User: Which surface of the target, a DUF2019 domain-containing protein from Rhodobacterales, does this 63-residue minibinder cover?

Target: MAMTAAVHPLDTQAPAFRQTMNAADRSLLEHLRVTALDCRAAARADLFEACAMLAVEKPKAREAHAKTLIRTLSQILGKAPRFHRPGVAELSFDEDWLVALSRAVRREDHDSIAFLLRSRVPQHARRSLLFLMAMVSENFRQV

Starting binder: MKKKIKQFEELVERLSSSKGPNVKSALMLLIPYLEDLIEESEDEEDREELREILDRAKEILNR

In silico complex, binder last:
Amino acid sequence: MAMTAAVHPLDTQAPAFRQTMNAADRSLLEHLRVTALDCRAAARADLFEACAMLAVEKPKAREAHAKTLIRTLSQILGKAPRFHRPGVAELSFDEDWLVALSRAVRREDHDSIAFLLRSRVPQHARRSLLFLMAMVSENFRQV
Amino acid sequence: MKKKIKQFEELVERLSSSKGPNVKSALMLLIPYLEDLIEESEDEEDREELREILDRAKEILNR
Repeated sequence: MAMTAAVHPLDTQAPAFRQTMNAADRSLLEHLRVTALDCRAAARADLFEACAMLAVEKPKAREAHAKTLIRTLSQILGKAPRFHRPGVAELSFDEDWLVALSRAVRREDHDSIAFLLRSRVPQHARRSLLFLMAMVSENFRQV
Repeated sequence: MKKKIKQFEELVERLSSSKGPNVKSALMLLIPYLEDLIEESEDEEDREELREILDRAKEILNR
């Protein structure tokens, strides 16, 4: 019968839902976790600073875009996102949101993209965030 | 704002002469940011100066 969602069925269904996280999703998440740890002391940047960083950064595109994404997220979201340490099995709410956005971008799921951005991202930052997410996700597309 | 506009001018000039691997990405971030900033600006002179910078950034992106 269970056609209706109850308060805790999401928790009960979370293990089954997490079983759909493929290797690319896990690799992206772990890369973002490592990047966030590396950026801990300099995590905040506005979008002008992000452009300036990319203009002079020499690291490979994967690392440059991930660093830029991580450093701008707190300004874009209006709060510091919570990342677990690398290797932790559980995802924070922010990590779930980022993985969901990455999946939506990879699948060109425009309805999900709009929903995820509208809920957390001010209008002026949406195009920039989508670009960064697409560039980061591109480096973890497998097969 | 005038100080920020000068910083944008300097950034775009650096991008014009830069060979860094992420110049295109920097422009892809900068352009929508400038567009939104122009729309939000109340000073017509600032809007004009920002639009000139935006046009230059677009030229560099399309070279």

Advisor: It covers a largely hydrophobic, helical patch that includes target Leu47, Phe48, Cys51, Leu54 and Phe131, bordered by the polar His65, His124 and Arg127. The binder's second helix supplies most contacts, helped by its first helix and the connecting loop. Every structure and binding outcome here is computed rather than measured.

User: Tell me whether A26W with Y33I affects how the binder binds the target.

Advisor: It seems to: predicted binding weakens, so the starting design remains the current lead. Binder Ala26 rests against target Ala55, and binder Tyr33 against target Leu47 and Phe48. The variant cannot be placed reliably; tryptophan may crowd its site, or isoleucine may cover less than the ring.

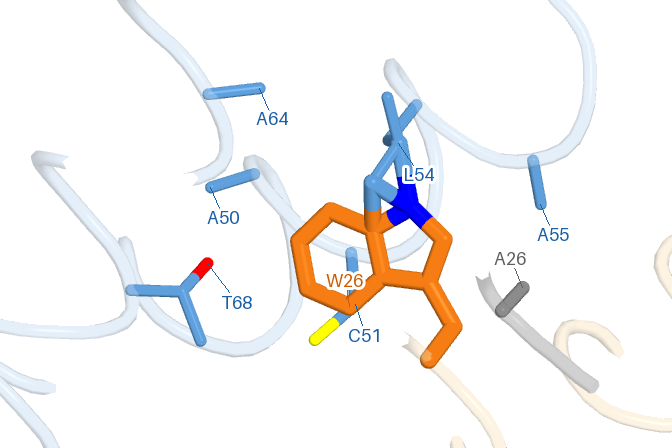
A26W near target Cys51, Leu54 and Ala55, with the old side chain gray, the new one orange and target residues blue. Dashes in these pictures mark polar contacts in a single prediction; a bond that most other predictions lack is treated as absent in the text.

User: Would S18E with E35Q likely compromise the binder's hold?

Advisor: Unlikely; the hold is predicted to tighten, and this variant becomes the current lead. Binder position 18, in the loop, only grazes the target before and after. Binder Gln35 hydrogen-bonds to target Arg127 where glutamate formed a salt bridge, and binder Asn22, Tyr33 and Asp36 gain hydrogen bonds. Those may help, but neither replacement can be credited alone.

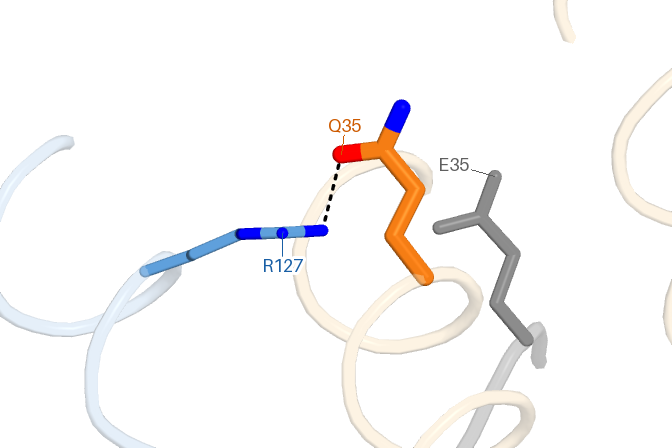
E35Q beside target Arg127.

User: Is the E39K variant predicted to bind more strongly?

Advisor: No, it is predicted to bind more weakly. Binder Glu39, in the second helix, forms a salt bridge with target Arg127. The variant's placement is uncertain, but lysine would plausibly turn that attraction into repulsion.

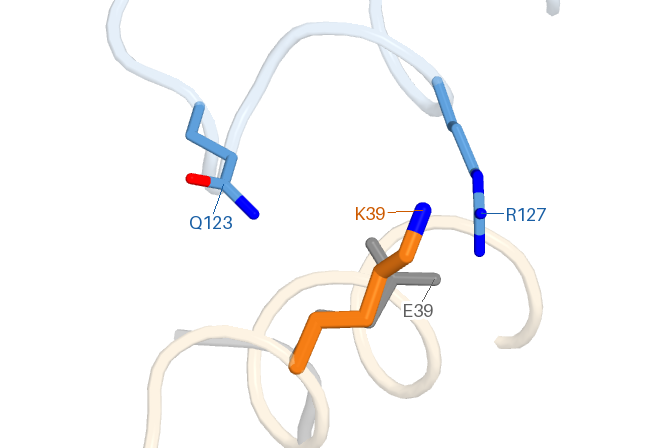
E39K laid onto the current lead's pose, near target Gln123 and Arg127.

User: Tell me whether L37Y affects binding.

Advisor: It seems to: modelled binding weakens. Binder Leu37, also in the second helix, only brushes target His124, and the variant has no dependable bound arrangement. The contacts don't explain this loss.

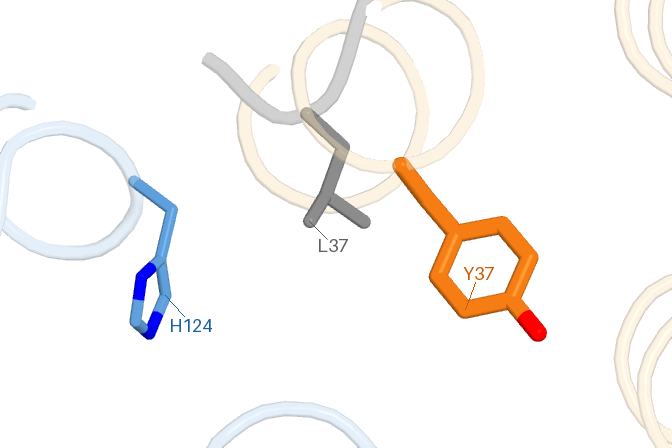
L37Y beside target His124.

User: Would Q7R likely loosen the hold?

Advisor: Unlikely; the computed hold stays about the same, and Gln7 is kept. Either side chain lies against target Phe48 from the binder's first helix, perhaps through the carbon stem both possess.

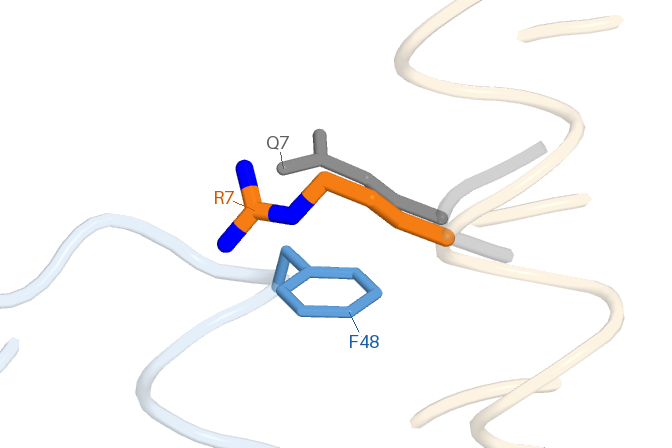
Q7R beside target Phe48.

User: Is the P21Y variant predicted to bind more strongly?

Advisor: No, predicted binding is far weaker. Binder Pro21 meets target Lys58 from the loop, while tyrosine's contacts cannot be assigned. Proline restricts the backbone, so it may help shape this loop for the target.

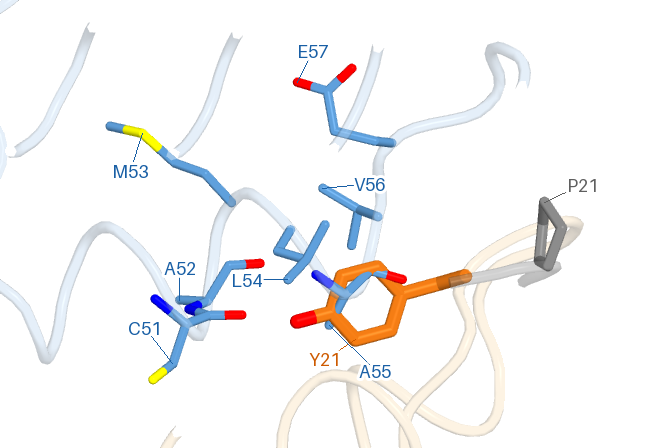
P21Y overlaid on the current lead's pose, near target Leu54, Ala55, Val56 and Glu57.

User: Tell me whether N22F with S25F changes binding.

Advisor: It seems to: predicted binding falls sharply. Binder Asn22 hydrogen-bonds to the backbone of target Glu57 and Pro59, binder Ser25 bonds to target His65, and both touch target Leu54. No trustworthy complex emerges, but phenylalanine side chains cannot make those bonds and may be too bulky.

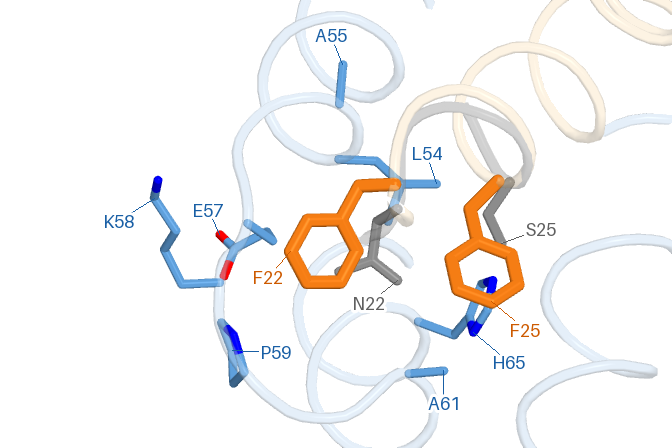
N22F and S25F overlaid on the current lead's pose, near target Glu57, Pro59 and His65.

User: Would R14L with L29F likely compromise the hold?

Advisor: Yes, the predicted loss is large. Binder Arg14, in the first helix, hardly reaches target Ala52, whereas binder Leu29 nestles among target Ala50, Cys51, Leu54, Ser128, Phe131 and Leu132. The variant's position is unresolved; phenylalanine may overfill this pocket, though R14L could contribute.

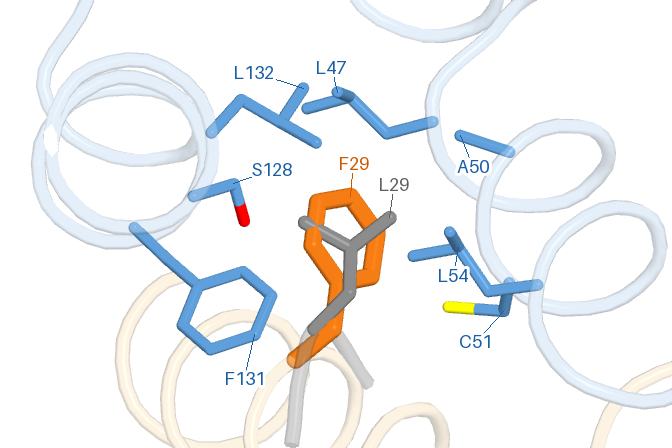
L29F among target Cys51, Leu54, Phe131 and Leu132.

User: Is the variant with R14Y and L29A predicted to bind more strongly?

Advisor: No, it is expected to bind far more weakly, with no clear placement. Alanine would probably leave that pocket underfilled. Leucine thus looks well sized, although both variants also remove binder Arg14, so the cause isn't isolated.

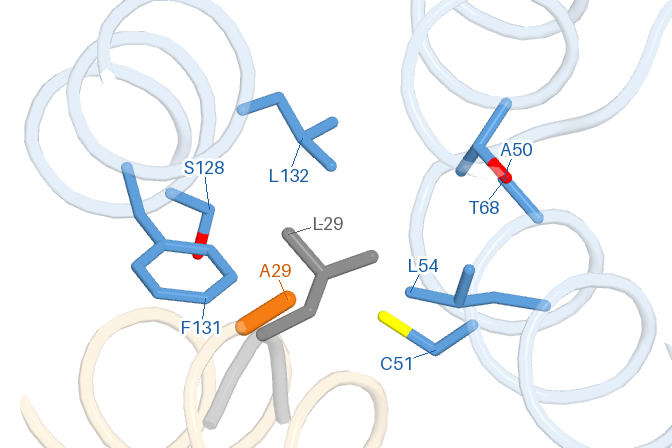
L29A among target Ala50, Cys51, Phe131 and Leu132.

User: Tell me whether N22M with S25D affects binding.

Advisor: It seems to: computed binding weakens greatly, and the new contacts are uncertain. Methionine lacks the amide that ties binder Asn22 to the target's loop backbone, and aspartate may fit poorly beside target Leu54. Either could be responsible.

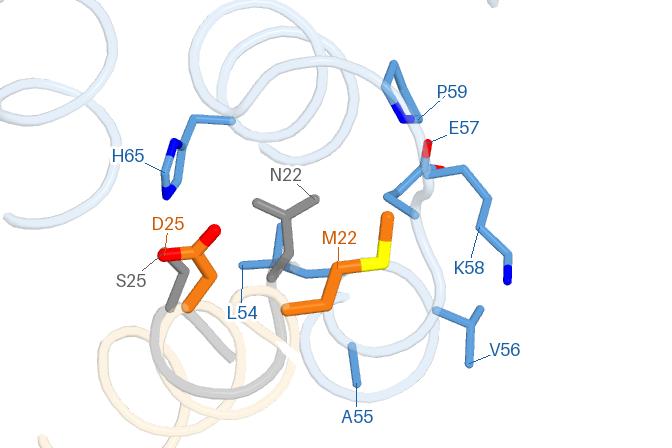
N22M and S25D laid onto the current lead's pose, near target Leu54, Glu57 and His65.

User: Would S25E with L30T likely compromise the hold?

Advisor: Unlikely; the modelled hold tightens, making this the current lead. Binder Glu25 keeps the hydrogen bond to target His65 but leaves Leu54, while binder Thr30 only skims target Cys51, which leucine pressed against. Binder Leu11 shifts from target Ala52 to Cys51, binder Asp36 gains a bond to target Arg126's backbone, and binder Asn22 loses its bond to target Pro59. The gain may reflect this broader resettling.

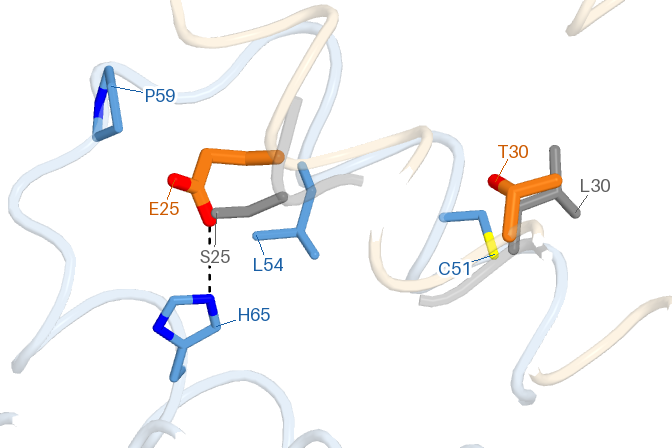
S25E and L30T near target Cys51, Leu54, Pro59 and His65.

User: Is the variant with N22K and Y33N predicted to bind more strongly?

Advisor: No, it is predicted to bind much more weakly, without a reliable pose. Binder Asn22 bonds to target Glu57's backbone, and binder Tyr33 covers target Leu47 and Phe48. Lysine may miss that bond, while a small, polar asparagine probably cannot replace the ring.

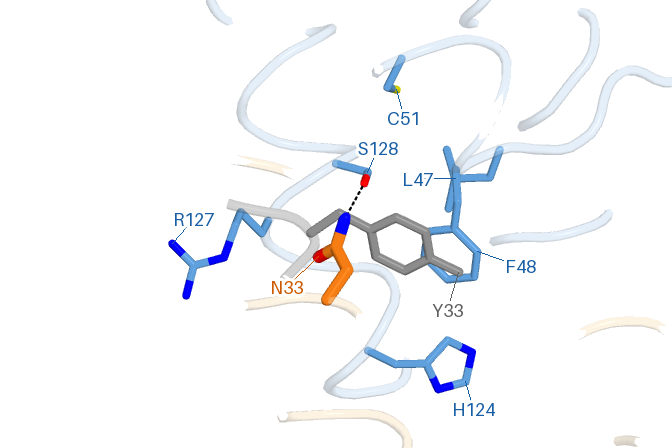
Y33N near target Leu47, Phe48 and Ser128.

User: Tell me whether E40I affects binding.

Advisor: It seems to: predicted binding improves, and the replacement joins the current lead. Binder Glu40, in the second helix, touches target Gln123 and His124 and hydrogen-bonds to the latter. Isoleucine keeps both contacts without the bonds, perhaps benefiting because a nonpolar side chain sheds water more cheaply.

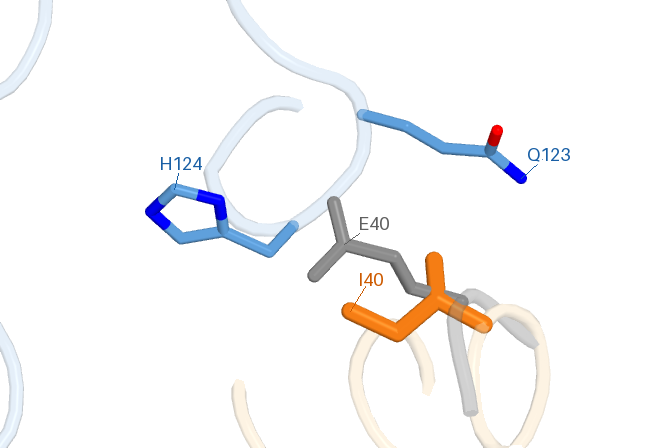
E40I beside target Gln123 and His124.

User: Would P32S likely weaken the hold?

Advisor: Unlikely; a tighter hold is expected, so this becomes the current lead. Binder Pro32 touches target Arg127, Ser128 and Phe131, whereas serine retains only Arg127, and contacts elsewhere are both gained and lost. They don't explain the improvement; removing proline may relieve strain in the second helix.

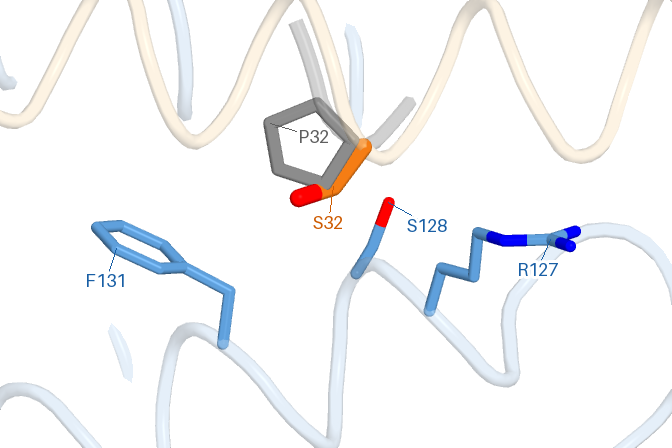
P32S near target Arg127, Ser128 and Phe131.

User: Is the variant with E25S, M28A and S32Y predicted to bind more strongly?

Advisor: Yes, modelled binding is stronger, and all three enter the current lead. Binder Ser25 restores a hydrogen bond to target His65 that glutamate had lost with P32S, although binder Asn22 loses its own bond there. Binder Ala28 touches target Phe131 as methionine did, and binder Tyr32 reaches target Phe131 as well as Arg127. Aromatic packing may help, but the individual effects aren't separated.

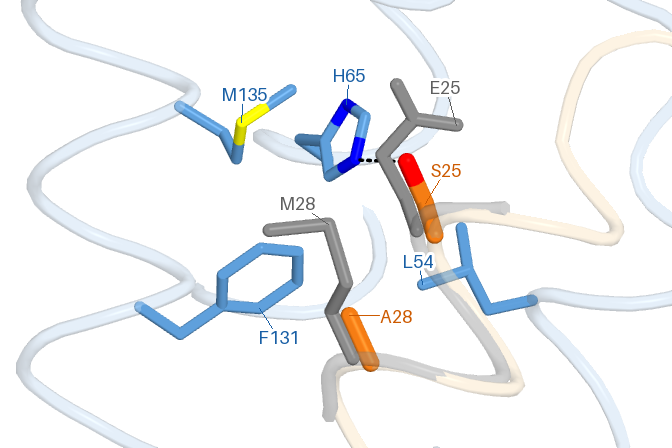
E25S and M28A near target Leu54, His65, Phe131 and Met135.

User: Tell me whether Q7R with Y32F affects binding.

Advisor: It doesn't appear to: predicted binding is comparable, and the current lead stands. Binder position 7 still meets target Phe48, and binder Phe32 keeps tyrosine's contacts with target Arg127 and Phe131, suggesting that the hydroxyl matters little.

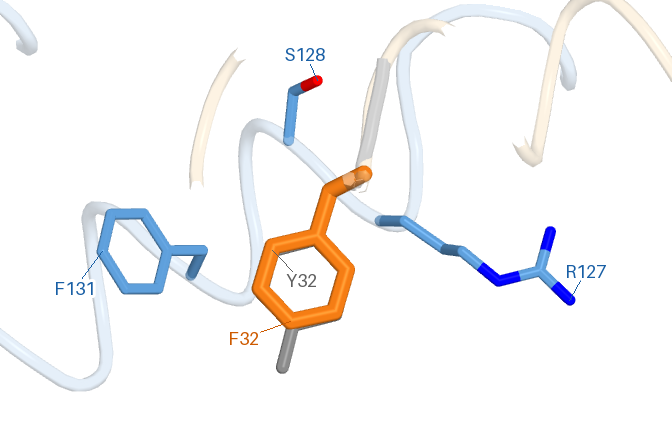
Y32F near target Arg127, Ser128 and Phe131.

User: Which design is best overall?

Advisor: The one carrying S18E, M28A, L30T, P32Y, E35Q and E40I, with Ser25 restored. It is predicted to bind far better than the start, with a confidently modelled interface.

Final binder: MKKKIKQFEELVERLSSEKGPNVKSALALTIYYLQDLIEISEDEEDREELREILDRAKEILNR

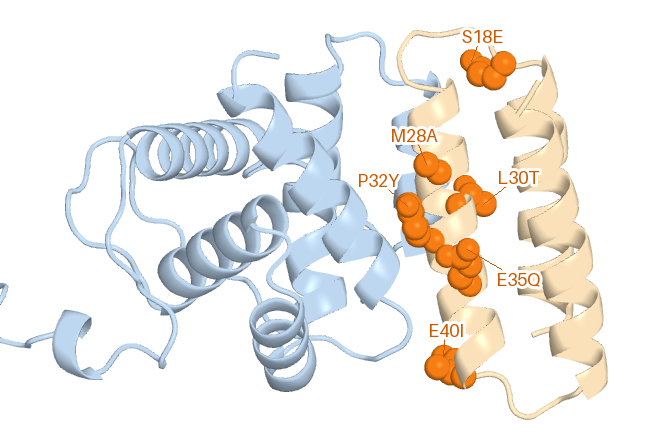
The final complex, with the target pale blue, the binder pale orange and side chains that differ from the start as orange spheres.

User: What does this target want from a binder?

Advisor: The predictions favor a hydrophobic center: binder Leu29 in the pocket by target Cys51, Phe131 and Leu132, and binder Phe8, Leu11 and Tyr33 around target Phe48. At binder position 32, serine fares better than proline, and the best designs lay an aromatic ring against target Arg127 and Phe131.

At one edge, they favor hydrogen bonding, with binder Asn22 facing the target's loop backbone and serine or glutamate at binder position 25 near target His65. At the other, they favor acidic binder Asp36 and Glu39 around target Arg127, and nonpolar binder Ile40 beside target His124.

In the binder, they disfavor lysine at 39 and tyrosine at 21 or 37. Replacing Asn22, Leu29 or Tyr33, or putting large rings at 25 or 26, also looks risky, though that evidence comes only from paired replacements.